A single alanine, on a helix of a putative L-PSP endoribonuclease, sits at the center of this binding site. Its side chain is only a methyl group, yet several strands of an 84-residue minibinder converge on it. The structures and binding outcomes described here are all computed, with none measured in an experiment.

The target sequence is: MSQAVIHNGTVYCSGALGIDPATSKFVDGGPYERTAQALRNLGAVLGAAGSGLDKAVKVTIFLSSMDHYADVNKAYAEAFTSDPKPCRTCVEVAKLPLDAEVEIELVAALV

The starting binder is: DGDYTRIYPGFYPSKKNLPRLYLREYPDGRKAVVITYEEGGKIKARKAENEEELKKVFKELEKKFEGLDYEEYLKRAKKLLKRV

In silico complex, binder last:
């Protein structure tokens, strides 16, 4: 499965979980730590595509519970420090893969 | 048909802060290995399209990252370039 696809100057990333890709296990901690990890994973994929988190245009956050919202927002704010910020949607879903607490997908520009 | 450049996973080392490998595949079937790492809080990326470029990149990164196994990285990266 592609982790990202580039078309017409736009990078489309597959959703990322708070998983250490070397072990395929969730990192220790809760939604804050797992959001930070998911964003690090996305940042690496974007770098491989020739882009970066600072070029994100739309971010979608899927939560297993809105109870995670504050911790997720904290990690998110630490990762997206450039202006203008990307557009964002955050929703609660019935279930995520591997019973994840958070999944993040994004779309970024190349330039 | 909308064939695109695609990014695939390549190699994720178990040691923290070591570079990751990704495979970049272009619409015409050409391949590159992309090596990503963190430096100064930012993601950096190097691209290599053949064995000579891979050797150059990993020799440089071996000096920068303690614990980087040159032979393992070169072996894994060459395999990615030959993936069908």
């Amino acid at each position: 499965m592609s982790q990202a696809v580039i078309h017409n100057g736009t990078v489309y990333c597959s959703g990322a979980l708070g998983i250490d890709p070397a072990t395929s296990k969730f990192v220790d901690g809760g939604p804050y730590e797992r959001t930070a990890q998911a964003l690090r994973n996305l940042g690496a994929v974007l770098g491989a595509a020739g882009s970066g988190l600072d070029k994100a245009v739309k971010v979608t956050i899927f939560l297993s519970s809105m109870d995670h919202y504050a911790d997720v927002n904290k990690a998110y704010a630490e990762a997206f420090t450039s202006d203008p910020k990307p557009c964002r949607t955050c929703v609660e879903v019935a279930k995520l893969p591997l019973d994840a607490e958070v999944e993040i997908e994004l779309v970024a520009a190349l330039v | 048909d909308g064939d695109y450049t695609r990014i695939y996973p390549g190699f994720y080392p178990s040691k923290k802060n070591l570079p990751r490998l990704y495979l970049r595949e272009y619409p015409d079937g050409r391949k590159a290995v992309v090596i990503t790492y963190e430096e100064g809080g930012k993601i950096k990326a190097r691209k290599a399209e053949n064995e000579e470029e891979l050797k150059k990149v990993f020799k440089e990164l071996e000096k920068k990252f303690e614990g980087l196994d040159y032979e393992e990285y070169l072996k894994r990266a060459k395999k990615l370039l030959k993936r069908v």

That alanine is the target's Ala48, and binder residues Ile7, Tyr22, Val34 and Thr36 gather around it. Next door, the binder's first strand pairs with the target's N-terminal strand through backbone hydrogen bonds. Each variant is compared with the parent sequence, meaning the best design up to that point.

Swapping in Pro9Ala/Ser14Val is predicted to make a stronger binder. Ala9, on the first strand, rests against target Gln3 as the proline did, while Val14, in a loop, only grazes target Ala22, like the serine before it. Binder Tyr12 loses its hydrogen bond to Gln3, so the contacts don't explain the gain. Removing a proline may ease the strand's backbone, but neither change is tested alone. Both carry forward.

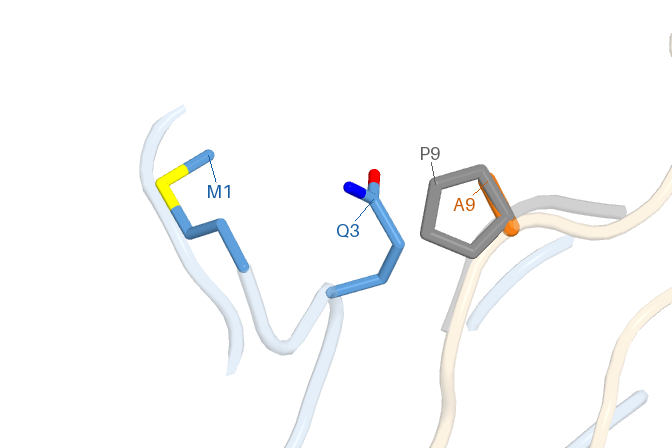
Pro9Ala beside target Met1 and Gln3, with the old side chain in gray, the new one in orange and target residues in blue. Each close-up shows one of several predicted models, with close polar atoms joined by dashes; the text counts only contacts that most of the models share.

The Arg6Asn variant is one to drop, with far weaker predicted binding. Arg6, on the first strand, hydrogen bonds to target Ser2 and lies against Val5. With asparagine, the binder cannot be placed reliably on the target, so there are no new contacts to read. The shorter side chain may be unable to span those target residues.

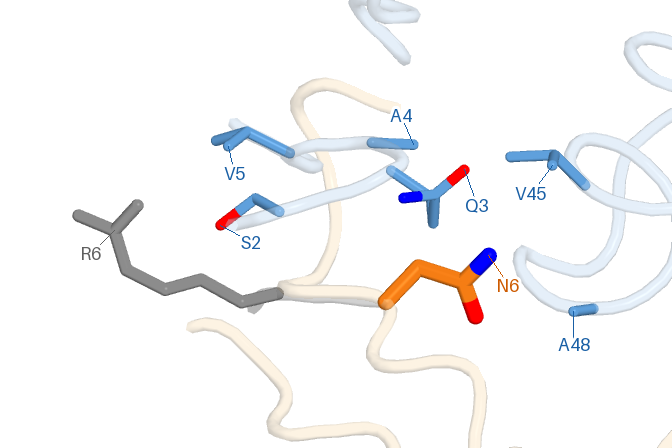
Arg6Asn, with the variant laid onto the parent's pose, near target Ser2, Gln3, Ala4 and Val5.

Following Tyr22Leu, computed affinity decreases. Tyr22 reaches from the second strand to Ala44, Val45 and Ala48 on the target helix, and leucine touches the same residues. Its neighbors shift, though: binder Arg20 leaves Ala44 and Thr36 leaves Ala48, while Arg24 gains a hydrogen bond to the backbone of target Ala49 and binder Ala45 meets target Gly47. A broad ring probably covers this stretch of small side chains better than leucine can. Tyr22 stays.

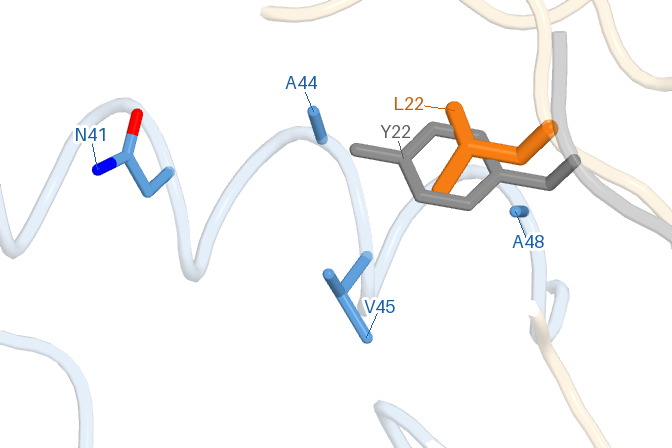
Tyr22Leu facing target Asn41, Ala44, Val45 and Ala48.

Given Thr36Val, predicted binding rises. On the third strand, threonine contacts target Ala48, and valine adds Ala44. Binder Arg24 also picks up a hydrogen bond to the backbone of target Ala49. Valine has nearly the shape of threonine, with a methyl in place of the hydroxyl, which plausibly suits a nonpolar patch of alanines. Val36 joins the parent sequence.

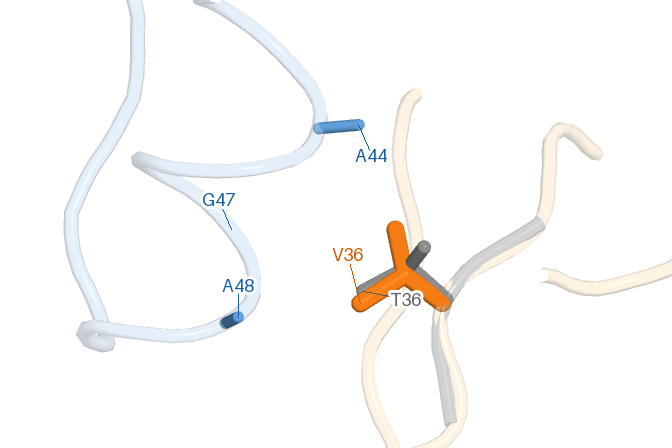
Thr36Val over target Ala44, Gly47 and Ala48.

Introducing Val14Phe is expected to leave the binder about as good as before. Valine scarcely reaches target Ala22, whereas phenylalanine settles against Ala22 and Thr23. Extra contact between loops at the rim of the site seems to be worth little, and the parent sequence keeps Val14.

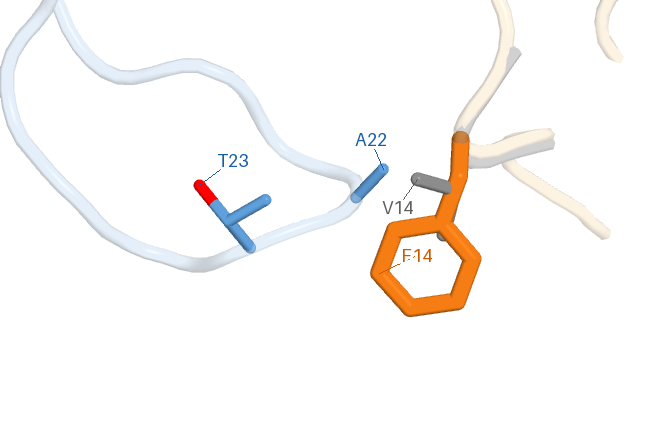
Val14Phe next to target Ala22 and Thr23.

The Val34Leu variant is modelled to bind worse and is set aside. Leucine still touches target Ala48 from the third strand, but binder Arg24 loses its hydrogen bonds to the backbone of Ala48 and Ala49, and Val36 loses target Ala44. A new contact between binder Asn17 and target Arg40 does not make up the difference. The longer side chain may prop the sheet away from the helix.

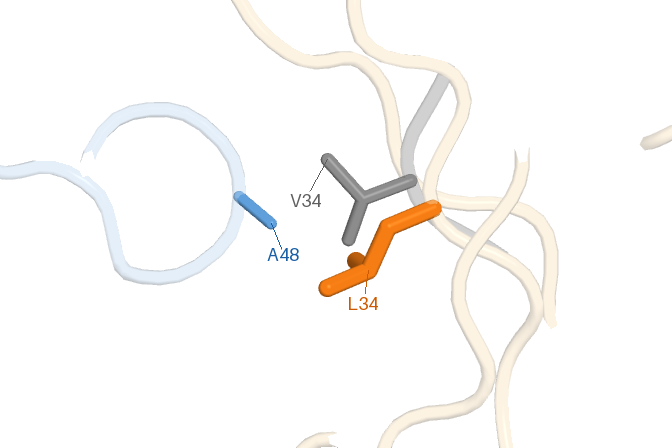
Val34Leu against target Ala48.

With Tyr22Leu tried again, now alongside Val36, predicted affinity falls below that of the parent sequence. This time leucine keeps target Val45 and Ala48 but gives up Ala44. The same result in two backgrounds strengthens the inference that this position benefits from the breadth of tyrosine, which is retained.

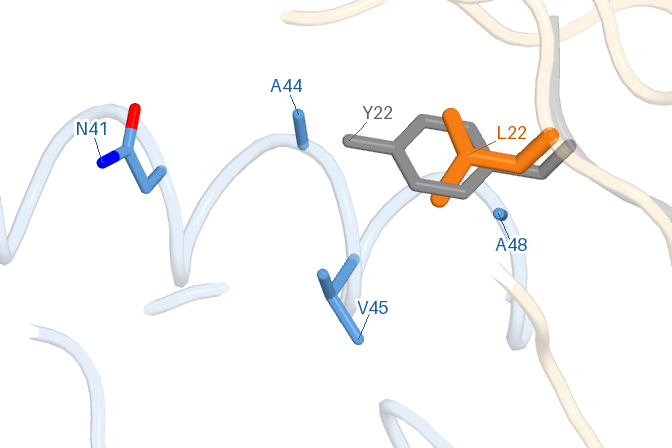
Tyr22Leu in the Val36 background, with target Asn41, Ala44, Val45 and Ala48.

With Arg6Tyr/Val36Met, computed binding drops sharply. Tyr6 stays against target Val5 but lacks arginine's hydrogen bond to Ser2. Met36 keeps valine's contacts with target Ala44 and Ala48 and extends to Gly47. The missing hydrogen bond, crowding at the helix or both could be responsible, and neither change is kept.

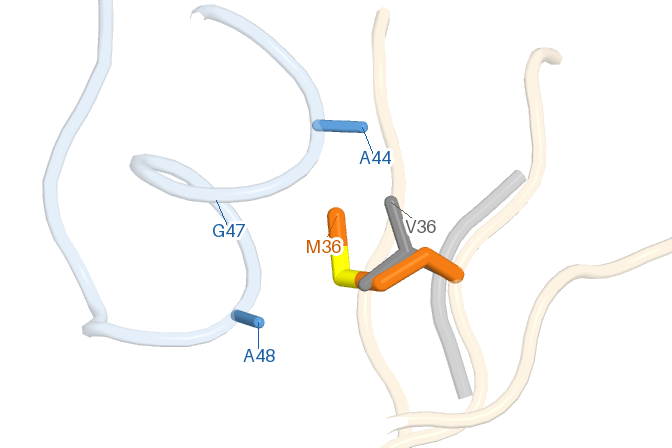
Val36Met beside target Ala44, Gly47 and Ala48.

Swapping in Tyr4Gln leaves a binder predicted to be about equally good. In the loop before the first strand, tyrosine leans on target His7, while glutamine touches both His7 and Val5. An aromatic ring appears unnecessary here, but glutamine offers no clear advantage, so Tyr4 remains.

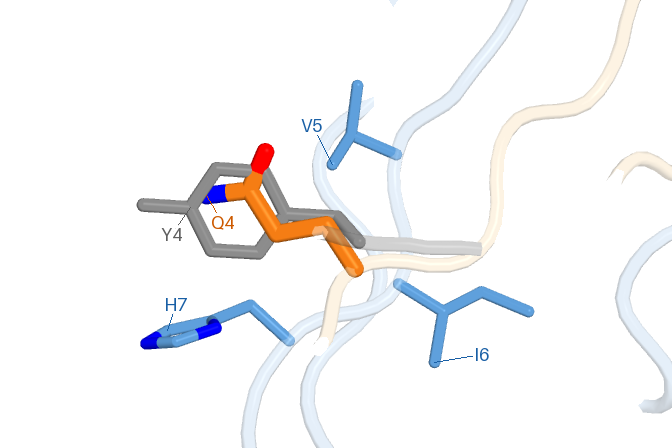
Tyr4Gln alongside target Val5, Ile6 and His7.

The Tyr8Ile/Ala9Gly/Arg20Ile variant brings no real gain or loss in predicted binding. In the parent, Tyr8 covers target Met1 and Ser2, Ala9 meets Gln3, and Arg20, on the second strand, hydrogen bonds to target Asn41 and rests on Ala44. Afterward only glancing contacts remain: Ile8 with Met1 and Gln3, Gly9 with Gln3, and Ile20 with Ala44. The contacts don't explain why this costs so little, and the changes may offset one another. The parent sequence stands.

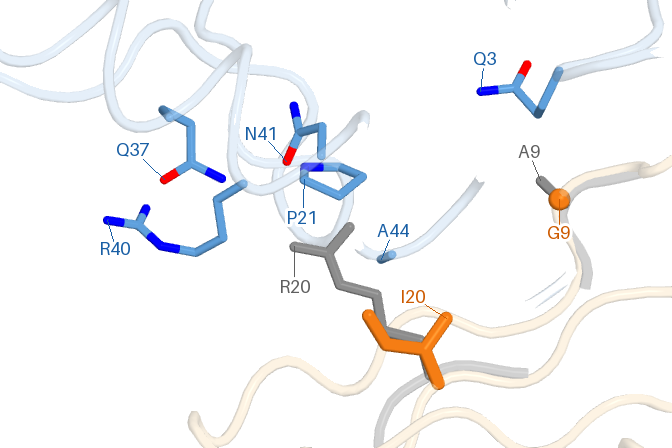
Arg20Ile and Ala9Gly, with target residues including Gln3, Asn41 and Ala44.

Following Arg20His, modelled affinity decreases. Histidine loses the hydrogen bond to target Asn41 and only brushes Pro21 and Ala44. It is tempting to blame the lost bond, but Ile20 also lacks it in the previous variant, which holds level. Either the accompanying changes compensate there, or histidine carries a cost of its own. Arg20 is kept.

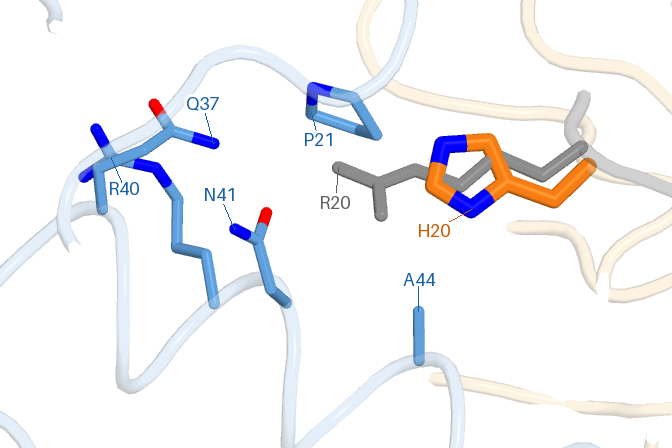
Arg20His among target Pro21, Gln37, Arg40, Asn41 and Ala44.

Given Ile7Met, predicted binding falls steeply. Ile7 ties the two parts of the site together: its backbone hydrogen bonds to target Gln3 and Ala4, and its side chain nestles among Ala4, Ala48 and Ala49. Methionine preserves all of this and adds target Ile6, but binder Arg6 loses its hydrogen bond to Ser2. Isoleucine, branched close to the backbone, probably steadies the strand and fits this space better than a long, flexible chain. The change is discarded.

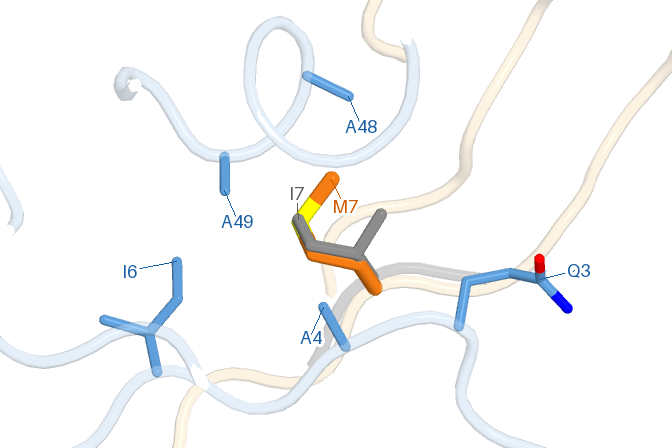
Ile7Met between target Gln3, Ala4, Ile6, Ala48 and Ala49.

Introducing Ile7Trp/Tyr8Asn is expected to give a weaker binder. Position 7 loses its backbone pairing and its alanine contacts, position 8 leaves target Met1 and Ser2, and both new residues merely skim Gln3. Binder Tyr4, Arg6 and Ala9 also lose contacts, although Asn17 gains one with target Arg40. Tryptophan may be too bulky to let the strands meet, but its effect cannot be separated from that of Asn8. Neither carries forward.

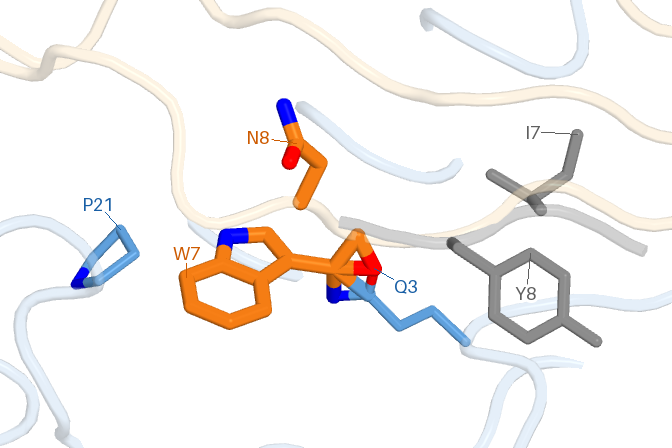
Ile7Trp/Tyr8Asn near target Gln3 and Pro21, with the parent laid onto the variant's pose.

The Tyr8Gln/Val36Met variant is another to drop, as it is computed to bind far worse. Gln8 keeps target Ser2 but lets go of Met1, and Met36 trades target Ala44 for Gly47 while staying on Ala48. Nearby, binder Arg20 loses Asn41 and Ala44, and Tyr22 loses Val45. Met36 has now appeared in two large setbacks, which suggests that it crowds the helix, though it is not tested alone in either.

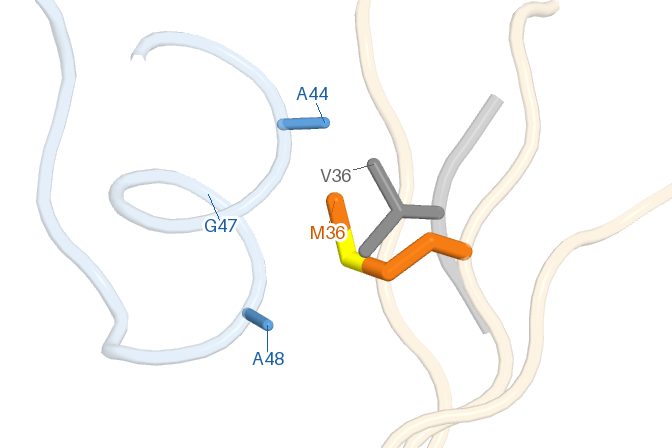
Val36Met from the Tyr8Gln/Val36Met variant, with target Ala44, Gly47 and Ala48.

Following Arg6His/Tyr12Met/Arg24Tyr, predicted affinity increases. His6 preserves both the hydrogen bond to target Ser2 and the contact with Val5. In the loop, Met12 holds on to target Pro21 but releases Ala22. On the second strand, Tyr24 gives up arginine's hydrogen bonds to the backbone of target Ala48 and Ala49 and lies against Ile6 instead. Covering that hydrophobic side chain may be worth more than polar bonds that compete with water, but the credit belongs to the set. All three changes enter the parent sequence.

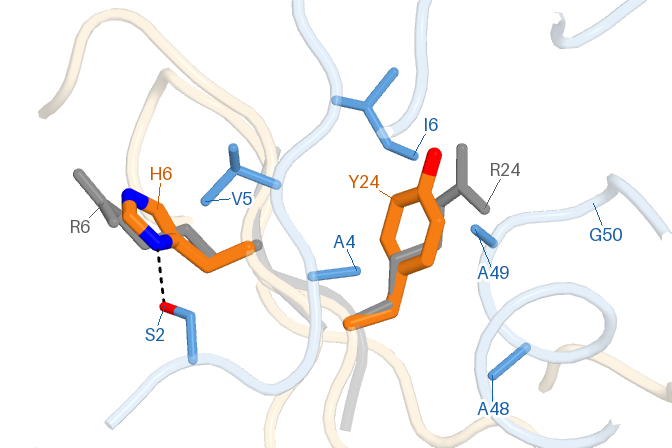
Arg24Tyr and Arg6His, with target residues including Ser2, Val5, Ile6, Ala48 and Ala49.

With Ile7Leu/Tyr22Leu, modelled binding drops a long way. Leu7 retains isoleucine's backbone pairing and its contacts with target Ala4, Ala48 and Ala49, while Leu22 loses Ala44 and Val45 and keeps only Ala48. Tyr22Leu alone is already unfavorable in earlier parents. The larger loss here hints that the position of the branch in residue 7 matters too, although the background has also changed. Both changes are rejected.

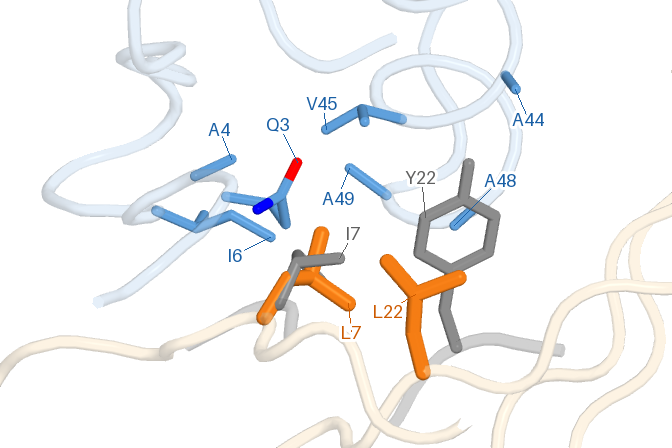
Ile7Leu/Tyr22Leu, with target residues including Ala4, Ala44, Val45, Ala48 and Ala49.

Swapping in Ala9Leu/Val34Ile/Ile43Tyr is predicted to leave a far weaker binder. Leu9 and Ile34 keep their predecessors' contacts with target Gln3 and Ala48, respectively. On the fourth strand, where Ile43 only grazes target Gly43 and Gly47, tyrosine lies over Gly43 and Ala44 and hydrogen bonds to the backbone of Arg40. Binder Tyr24 moves from target Ile6 to touch and hydrogen bond with Ala48, Ile7 picks up Ile6, and Arg20 loses its bond to target Asn41. Added bulk may disturb how the sheet sits on the helix, but no single change can be blamed, and none is kept.

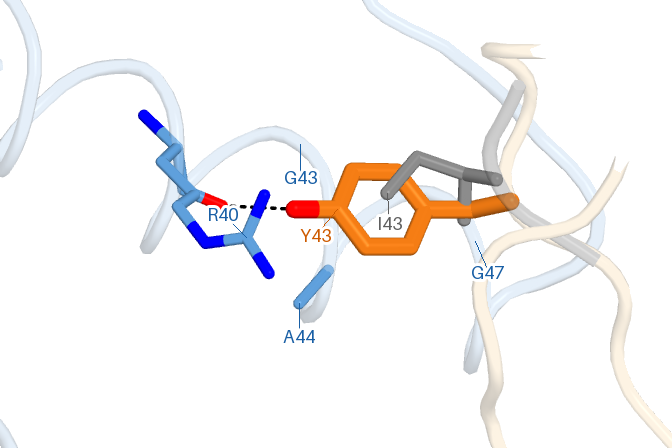
Ile43Tyr over target Arg40, Gly43, Ala44 and Gly47.

The best design overall carries Arg6His/Pro9Ala/Tyr12Met/Ser14Val/Arg24Tyr/Thr36Val. It is predicted to bind far better than the starting binder, and its interface is modelled with confidence.

Its sequence is: DGDYTHIYAGFMPVKKNLPRLYLYEYPDGRKAVVIVYEEGGKIKARKAENEEELKKVFKELEKKFEGLDYEEYLKRAKKLLKRV

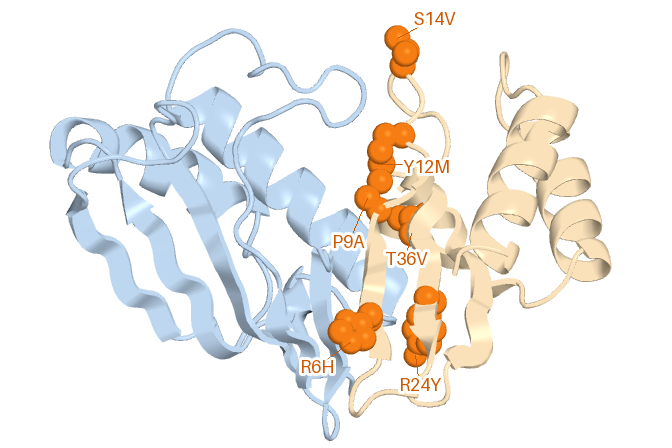
The whole final complex, with the target in pale blue, the binder in pale orange and side chains that differ from the start as orange spheres.

For this target, the predictions favor a binder that pairs with the N-terminal strand through the backbone of positions 5 and 7 and lays a close-fitting, nonpolar face over Ala44 and Ala48. On the binder, that means isoleucine at 7, the broad ring of tyrosine at 22 and compact valines at 34 and 36. Position 6 does best with a side chain that can hydrogen bond to target Ser2 while resting on Val5, as arginine and histidine do. Alanine at 9 and tyrosine at 24 are favored as parts of combined changes, and arginine is preferred to histidine at 20. Loop positions 4 and 14 look more forgiving.

The predictions disfavor asparagine at 6, methionine at 7, leucine at 22 and extra bulk at 34, and probably at 36 as well. Against a helix surfaced with alanine and glycine, larger side chains often reach more of the target while predicted binding gets worse, so a close fit appears to matter more than added contact.